Biochemist: A phenylalanine near the C-terminus stands out as the lone aromatic residue in this largely helical site on a STAS domain-containing protein from Cellulomonas. The binder is an antibody Fv.

Target: MTSLSAGDGAGLIRADHAAPHRLVMSGEVDLAVVSTLRRELGVDDDPVRLAQALDGVDEVDMTEVTFADSSALGVIGALVLARQRAGVAPLRVVGAGMPVRSVLEISGMAAFLDLR

Starting design: VH: QVQLQQSDAELVKPGASVKISCKASGYTSTSYYMHWVKQKPEQGLEWIGYIYLGDGDTKYNEKFKGKATLTADKSSSTAYMQLNSLTSEDSAVYFCKMVDSAYWGQGTTLTVSS VL: DIVMTQSQKFMSTSLGNRVSVTCKASQNIDMFLAWFQQKPGQSPKTLIYSALLRLSGVPDRFTGSGSGTDFTLTINNVQSEDLAEYFCQQLLELPFTFGGGTKLEIK

Predicted structure:
Amino acid sequence: MTSLSAGDGAGLIRADHAAPHRLVMSGEVDLAVVSTLRRELGVDDDPVRLAQALDGVDEVDMTEVTFADSSALGVIGALVLARQRAGVAPLRVVGAGMPVRSVLEISGMAAFLDLR
Amino acid sequence: QVQLQQSDAELVKPGASVKISCKASGYTSTSYYMHWVKQKPEQGLEWIGYIYLGDGDTKYNEKFKGKATLTADKSSSTAYMQLNSLTSEDSAVYFCKMVDSAYWGQGTTLTVSS
Amino acid sequence: DIVMTQSQKFMSTSLGNRVSVTCKASQNIDMFLAWFQQKPGQSPKTLIYSALLRLSGVPDRFTGSGSGTDFTLTINNVQSEDLAEYFCQQLLELPFTFGGGTKLEIK
């Protein structure tokens, strides 16, 4: 995976070349940030295509997230689907604060995650 | 392995109150969300609210605020829904469900009849 | 409130066929949709969360697809035990509303 950085000044999604299996979210991750990510990856709004473009990601670090809407959680959902289809270990989500963690639990998505 | 056991069917008069229980067994966590759902024949399903057993936090469908009160006893893994000021419109089957389970409680039939 | 519409109230099919149950949201709900199965005289059973994520123990012939406003539950190789009513529910914002249901029958 090449270095990836998608943001709008208030929020960011990135992957380091040193740790390409790890996606880092920070700030206010919303539709604008996710749309920028799709544009950077050259994919449409199909969650299957998004997951394929992020192949190899096994961890999402949300430690620095202050806000995440349904679009941000949709990125997590796409990764979960890809890992479920591949029959591999659940996606790790690290550092999700109580507001984000609550939404993951209420929506049922947490049942498919390794929340840390 | 998780099972949700609800209290027995109720036949009550208008104006009464009822308290429906939902006991979770086979689940090791003491902190989970319990949802409540109303089903009337021909009218489908309505979400009533949830309670988080970890701290007792509740959220309600505005339609059911004042009608339903959700409580829980964390030590017995039992959630409760009290329905007040019952009318014939409250006659329905009421389900509890847990997010982590593929199954719901077996349902509690409430009949409100004069 | 977000209105969930299942335009097909009844569907008929034959054993072994593929059938698709549709659900439309009145506004964008991203992937925050669940599918449930309810057999006659029984309580509902959750099949899918997040539009696409099949729960453990649900046969792989059940597949969810879609995002945004248009969602589909596809049942491949329909079996006799699949005769049920299928409901969608959005889980994005309160109140978490259900679709009206689709009853699947076998000819």

Structural biologist: That is target Phe112. Every structure and outcome here is computed, with no assay behind it. Numbering is sequential along each chain; binder residues carry VH or VL, and unlabelled ones are the target's.

Biochemist: Take VH p.Tyr33Met/p.Tyr50Phe with VL p.Tyr49Phe/p.Leu53Met. VH Tyr33 hydrogen-bonds to Ser102 and contacts Glu105 and Ile106, which VH Tyr50 also meets. VL Tyr49 touches Gly108 and Phe112, and VL Leu53 touches Val80, Leu81 and Phe112. Would you expect this to destabilise the complex?

Structural biologist: Yes, severely; no reliable binding arrangement is predicted. Losing the hydrogen bond may contribute, but these substitutions cannot be separated.

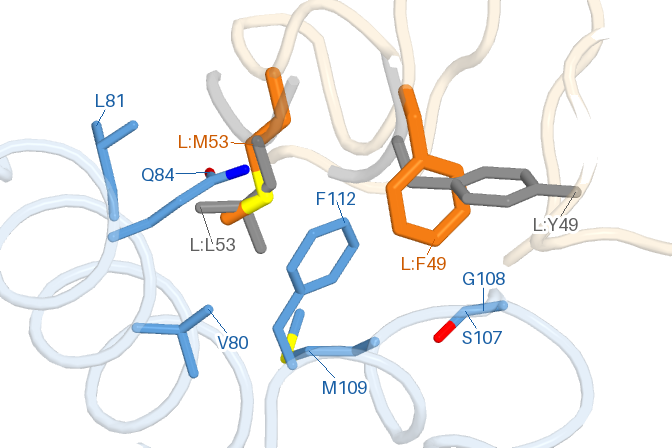
VL p.Leu53Met/p.Tyr49Phe near Val80, Leu81 and Phe112, with old side chains gray, new ones orange and target residues blue. Only one of the repeated predictions is pictured each time, with dashes for its possible hydrogen bonds; the text goes by what most predictions agree on, which may be fewer bonds.

Biochemist: Which way does affinity move with VL p.Leu53Tyr alone, at that nonpolar CDR-L2 contact?

Structural biologist: Sharply downward in the prediction, with no dependable pose. A rigid, hydroxyl-tipped ring probably fits poorly among Val80, Leu81 and Phe112.

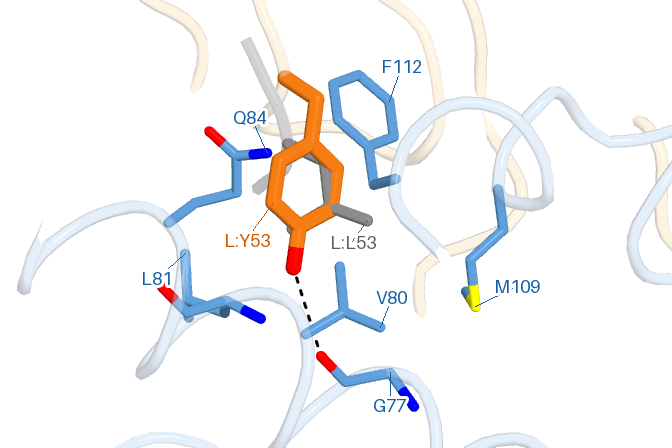
VL p.Leu53Tyr beside Val80, Leu81 and Phe112.

Biochemist: Consider VH p.Asp100Tyr with VL p.Phe32Trp/p.Leu53Ser/p.Arg54Gln. Besides VL Leu53's contacts, VH Asp100 grazes Ala111, VL Phe32 lies against Ser70, Leu73, Val103 and Ser107, and VL Arg54's backbone hydrogen-bonds to Gln84. Would this variant hold on more firmly?

Structural biologist: No, far less firmly, says the model, which cannot place it confidently. Tryptophan may crowd its site while serine leaves nonpolar surface uncovered.

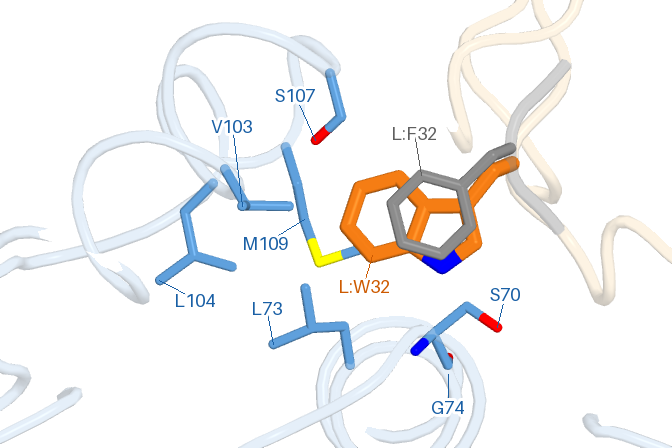
VL p.Phe32Trp, overlaid on the earlier pose, near Ser70, Leu73 and Ser107.

Biochemist: VL p.Phe32Ile/p.Arg54Lys/p.Leu91Phe/p.Phe96Leu revisits two of those positions and reaches CDR-L3, where VL Leu91 meets Ser107 and VL Phe96 meets Ile106. Is the complex destabilised?

Structural biologist: Yes, the predicted loss is large and the pose uncertain. Each side chain keeps its chemical class, so shape may be the problem.

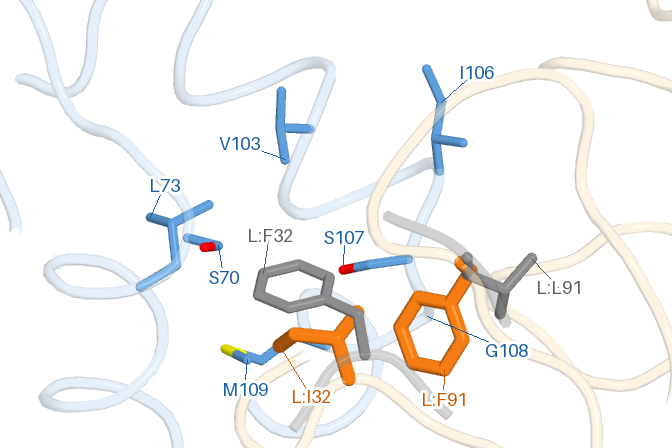
VL p.Phe32Ile/p.Leu91Phe, overlaid on the earlier pose, near Leu73, Ile106 and Ser107.

Biochemist: Where does VL p.Leu53Val, shortening the side chain against Val80, Leu81 and Phe112, take affinity?

Structural biologist: Steeply down, by prediction, without a trustworthy pose. Since both valine and tyrosine fare badly, this patch seems to need leucine's reach and branching.

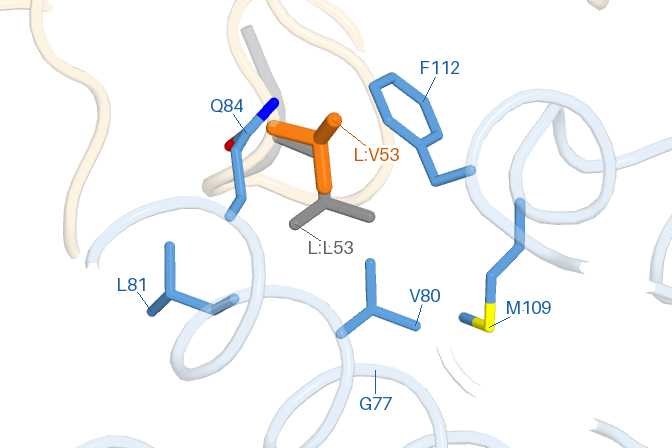
VL p.Leu53Val, overlaid on the earlier pose, near Val80, Leu81 and Phe112.

Biochemist: Is the hold firmer with VH p.Asp100Leu and VL p.Phe32Tyr/p.Leu53Met/p.Phe96Ile, whose original residues touch Ala111, Leu73, Phe112 and Ile106 respectively?

Structural biologist: No, it is predicted to be much weaker, with no convincing placement. Replacing VL Leu53 is suspect again, though not isolated.

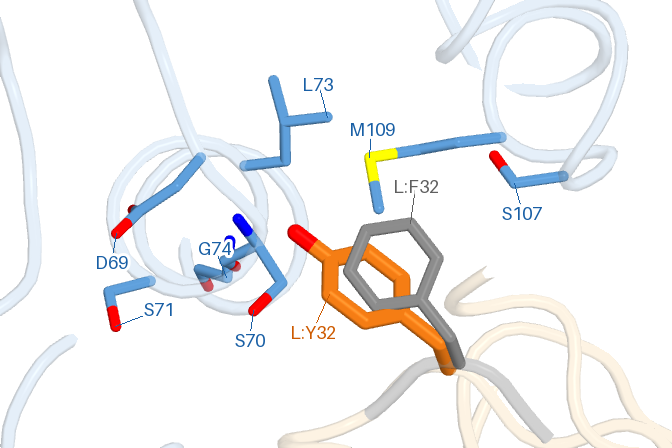
VL p.Phe32Tyr, overlaid on the earlier pose, near Ser70, Leu73 and Ser107.

Biochemist: VL Arg54 reaches Gln84 through its backbone. Would you expect VL p.Arg54Tyr to destabilise things?

Structural biologist: Yes, strongly; the model finds no credible pose. Tyrosine has the same backbone atoms, so that contact doesn't explain it. Charge or loop conformation might.

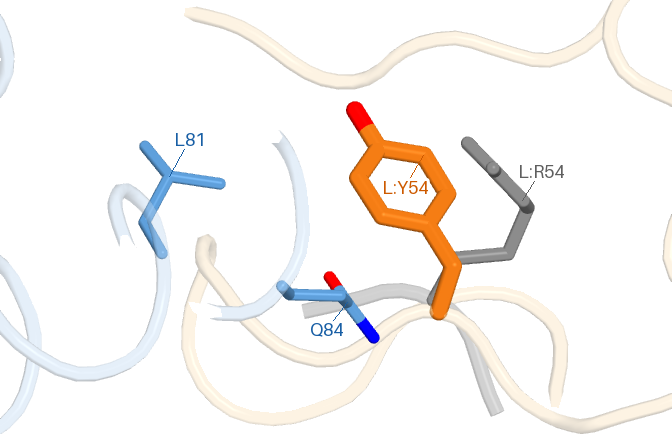
VL p.Arg54Tyr, overlaid on the earlier pose, near Leu81 and Gln84.

Biochemist: VH Ser31, in CDR-H1, has no consistent target contact. Which way does VH p.Ser31Asp move affinity?

Structural biologist: Predicted affinity stays about level, and the working design is unchanged. Aspartate makes no lasting contact either, which probably explains the indifference.

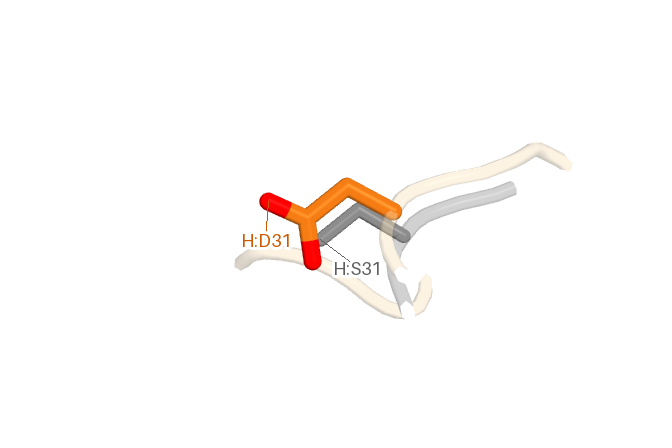
VH p.Ser31Asp, with no target residue close enough to draw.

Biochemist: VL p.Phe96Tyr adds a hydroxyl to the ring against Ile106. Does that tighten the grip?

Structural biologist: No, the predicted grip is far looser and the pose unresolved. Burying a hydroxyl beside isoleucine may cost space and hydration.

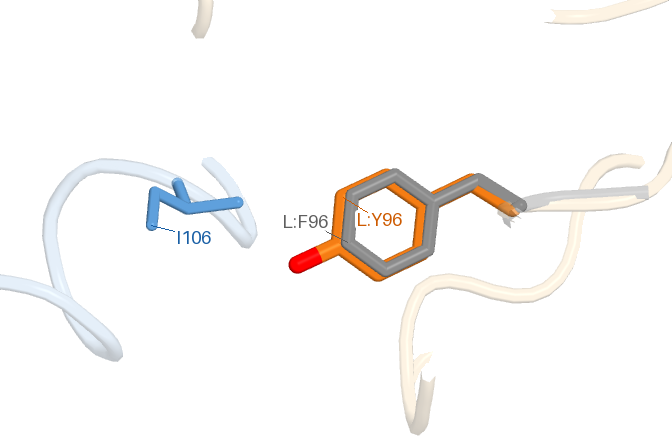
VL p.Phe96Tyr, overlaid on the earlier pose, beside Ile106.

Biochemist: Now VH p.Tyr52His with VL p.Tyr49Phe/p.Leu52Met/p.Leu92Tyr. VH Tyr52 brushes Glu105; framework VL Tyr49 covers Gly108 and Phe112, VL Leu52 meets Pro47 and Leu81, and VL Leu92 grazes Ser70. Is this destabilising?

Structural biologist: Yes, the complex is predicted to be less stable. VH His52 skims Met98 and VL Tyr92 rests on Ser70, but VL Phe49 loses Phe112 and VL Met52 loses Pro47. Thinner nonpolar coverage may outweigh the gains.

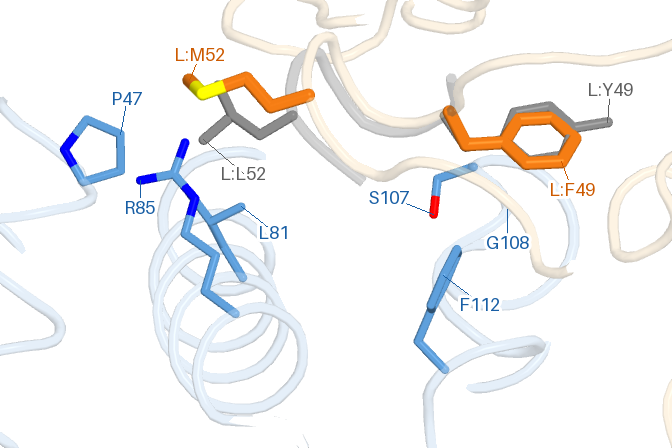
VL p.Tyr49Phe/p.Leu52Met near Pro47, Leu81 and Phe112.

Biochemist: Take VH p.Tyr52Lys with VL p.Asp30Ser/p.Leu55Gly/p.Leu91Gly. VH Tyr52 grazes Glu105, VL Asp30 hydrogen-bonds to Ser70, and the leucines touch Phe112 and Ser107 respectively. Where does affinity go?

Structural biologist: Far downward in the model, with no secure pose. Glycines remove side-chain packing and could loosen both loops.

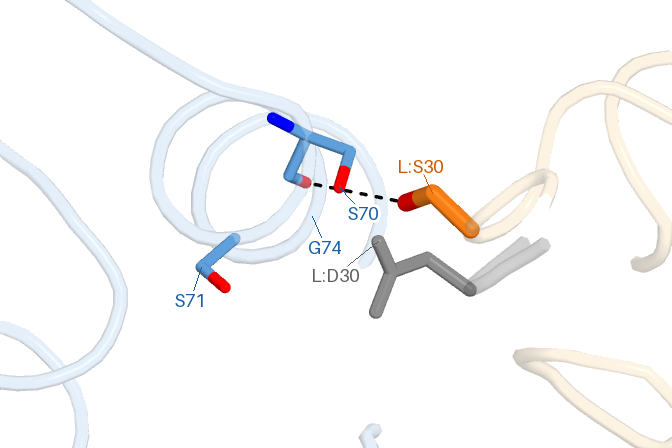
VL p.Asp30Ser near Ser70, Ser71 and Gly74.

Biochemist: Would VH p.Tyr33Ser with VL p.Tyr49Trp/p.Leu52Phe/p.Arg54Lys hold more firmly? The originals contact Ser102, Phe112, Leu81 and Gln84 respectively.

Structural biologist: No, much less firmly, as predicted, and the placement is unreliable. Serine probably cannot span Ser102 to Ile106 as tyrosine does, though any of these substitutions could contribute.

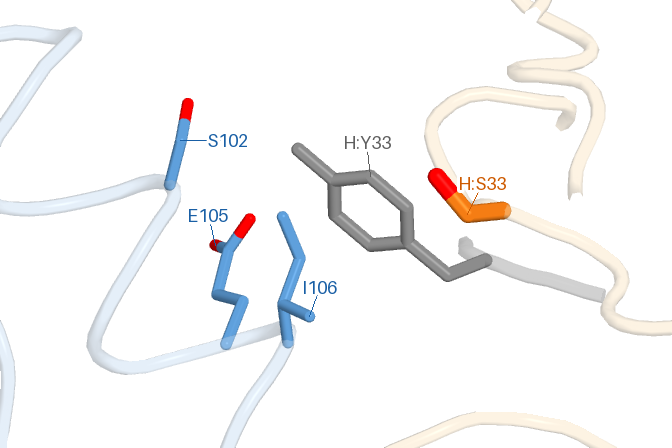
VH p.Tyr33Ser, overlaid on the earlier pose, near Ser102, Glu105 and Ile106.

Biochemist: VH p.Tyr50Ser removes a CDR-H2 ring from Ile106. Would you expect destabilisation?

Structural biologist: No, the complex is predicted to be stabilised, and this becomes the working design. VH Ser50 only grazes Ile106, but VH His35 and VH Lys59 now pack against it, the histidine also hydrogen-bonding to its backbone. In this setting, the vacated space may let neighbours engage.

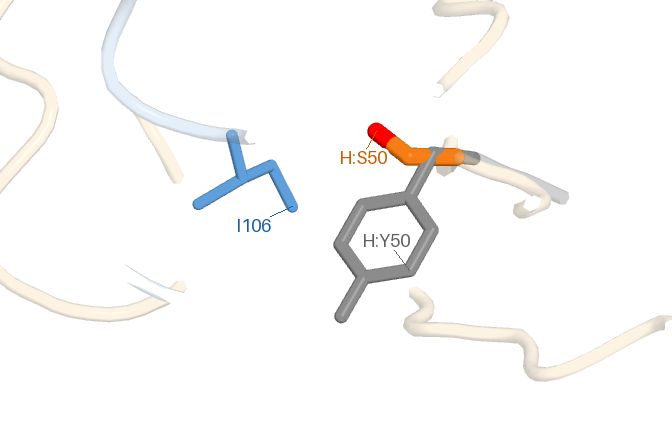
VH p.Tyr50Ser beside Ile106.

Biochemist: In that design, VL Met31 of CDR-L1 contacts Pro47 and Gly77. Which way does VL p.Met31Gln move affinity?

Structural biologist: Downward, in the prediction, so methionine stays. Glutamine merely brushes Leu73 and Gly74, and VH His35 loses its hydrogen bond. The amide seems to surrender nonpolar contact without finding a partner here.

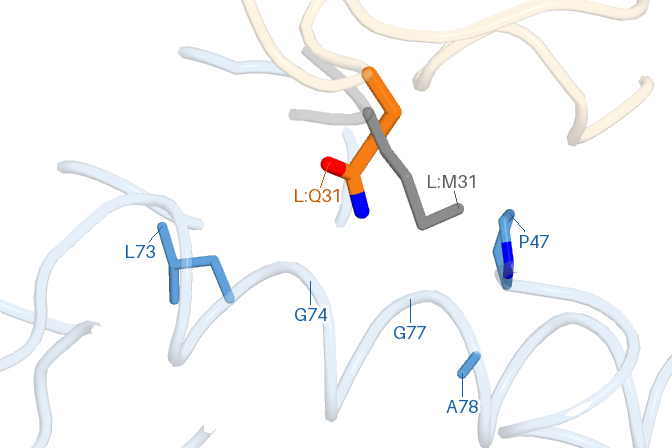
VL p.Met31Gln near Pro47, Leu73, Gly74 and Gly77.

Biochemist: Consider VH p.Tyr33Lys/p.Tyr52Lys with VL p.Asp30Thr/p.Ser50Met. Both tyrosines contact Glu105, VH Tyr33 hydrogen-bonds to Ser102, VL Asp30 bonds to Ser70, and VL Ser50 skims Met109. Is the hold firmer?

Structural biologist: No, the computed hold is far weaker. VL Met50 packs against Met109, but both hydrogen bonds disappear, as does VL Arg54's to Gln84. Neither lysine forms a salt bridge with Glu105, so nearby opposite charge seems a poor replacement for fitted contacts.

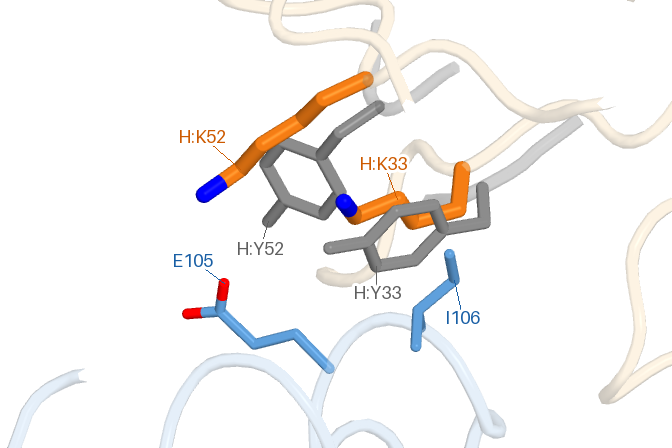
VH p.Tyr33Lys/p.Tyr52Lys near Glu105 and Ile106, with the old binder overlaid on the new pose.

Biochemist: Now VH p.Asp100Ser with VL p.Met31Gln/p.Phe32Leu/p.Leu52Phe. VH Asp100 has no stable contact here. VL Met31 touches Pro47 and Gly77; VL Phe32, Ser70, Leu73, Ser107 and Met109; VL Leu52, Pro47 and Leu81. Is the complex destabilised?

Structural biologist: No, predicted stability rises, making this the working design. VL Gln31 hydrogen-bonds to Ser70's backbone, VL Leu32 contacts Ser70, and VL Phe52 meets Leu81. VH Ser100 stays unengaged and VH His35 leaves Ile106, while VH Tyr33 and VH Tyr52 gain Met98. Glutamine was unfavourable alone, so its smaller neighbour may give it room, but no substitution can claim the gain.

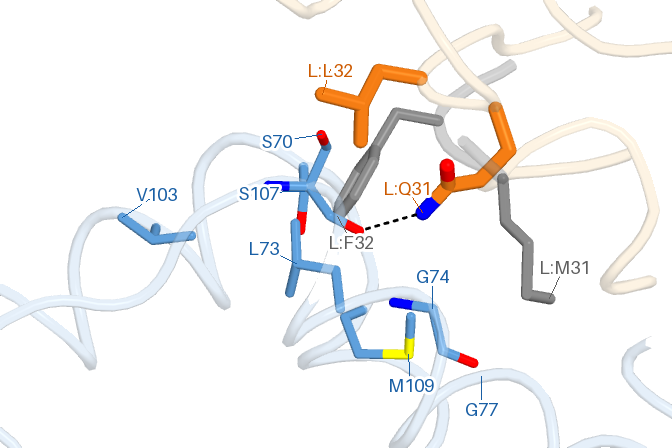
VL p.Phe32Leu/p.Met31Gln near Ser70, Leu73 and Gly77.

Biochemist: VL p.Asp30Glu lengthens the acid bonded to Ser70. Which way does affinity go?

Structural biologist: Sharply down, by prediction, so aspartate stays. The hydrogen bond survives, and only VH Val99's contact with Ala110 goes, which hardly explains so large a drop. The extra methylene might shift the binder.

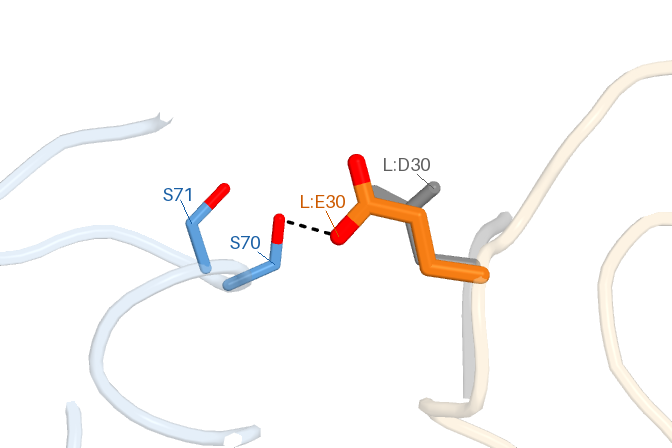
VL p.Asp30Glu beside Ser70 and Ser71.

Biochemist: Take VH p.Ser31Asp/p.Ser50Tyr/p.Asp55Asn/p.Ser101Lys. VH Ser31 grazes Arg101 and Glu105, VH Ser50 Ile106, and VH Asp55 Met98, while VH Ser101 has no persistent contact. Would this hold more firmly?

Structural biologist: Yes, more firmly in the prediction, and it becomes the working design. VH Tyr50 packs against Ile106 again, VH Asp31 skims Glu105, and VH Asn55 and VH Lys101 make no steady contact. VH Val99 and VH Lys59 lose contacts, but VH Ser100 now hydrogen-bonds to Glu105 and, backbone to backbone, to Ala111. A repositioned CDR-H3 may be responsible, though no substitution is isolated.

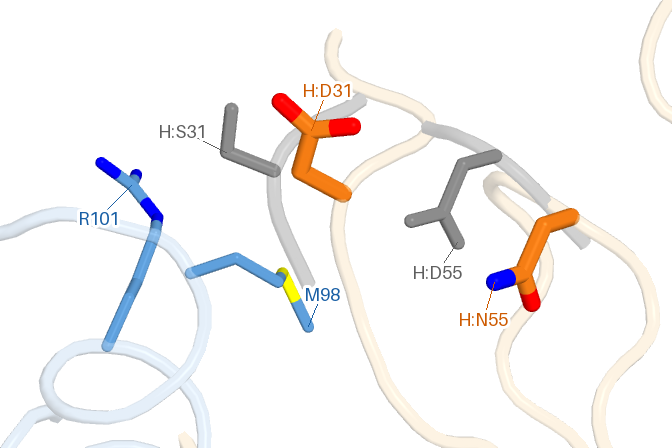
VH p.Ser31Asp/p.Asp55Asn near Met98 and Arg101.

Biochemist: Which design is best overall?

Structural biologist: That last variant, with a confidently modelled interface and far stronger predicted binding than the start. It carries VH p.Ser31Asp/p.Asp55Asn/p.Asp100Ser/p.Ser101Lys and VL p.Met31Gln/p.Phe32Leu/p.Leu52Phe, with VH Tyr50 restored.

Final design: VH: QVQLQQSDAELVKPGASVKISCKASGYTSTDYYMHWVKQKPEQGLEWIGYIYLGNGDTKYNEKFKGKATLTADKSSSTAYMQLNSLTSEDSAVYFCKMVSKAYWGQGTTLTVSS VL: DIVMTQSQKFMSTSLGNRVSVTCKASQNIDQLLAWFQQKPGQSPKTLIYSAFLRLSGVPDRFTGSGSGTDFTLTINNVQSEDLAEYFCQQLLELPFTFGGGTKLEIK

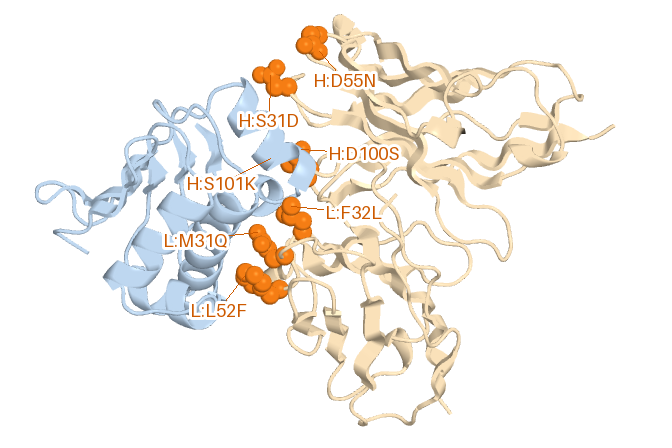
The whole final complex, with the target pale blue, the binder pale orange and side chains differing from the start as orange spheres.

Biochemist: So what does this target want from a binder?

Structural biologist: The predictions favour nonpolar cover around Val80, Leu81 and Phe112, with leucine at VL 53 supported by VL Tyr49, VL Phe52 and VL Leu55. Around Ile106, they favour VL Phe96 and VH Tyr33, whose hydroxyl reaches Ser102; whether VH 50 is better as serine or tyrosine may depend on its surroundings. Polar anchors complete the interface: a short acid at VL 30 for Ser70, VL Arg54's backbone for Gln84, and VH Ser100 for Glu105 and Ala111. Glutamine at VL 31 is favoured only in combination, where VL Leu32 sits beside it. The predictions argue against resizing VL Leu53, putting tyrosine at VL 54 or VL 96, or lengthening VL Asp30, however conservative some of those substitutions look.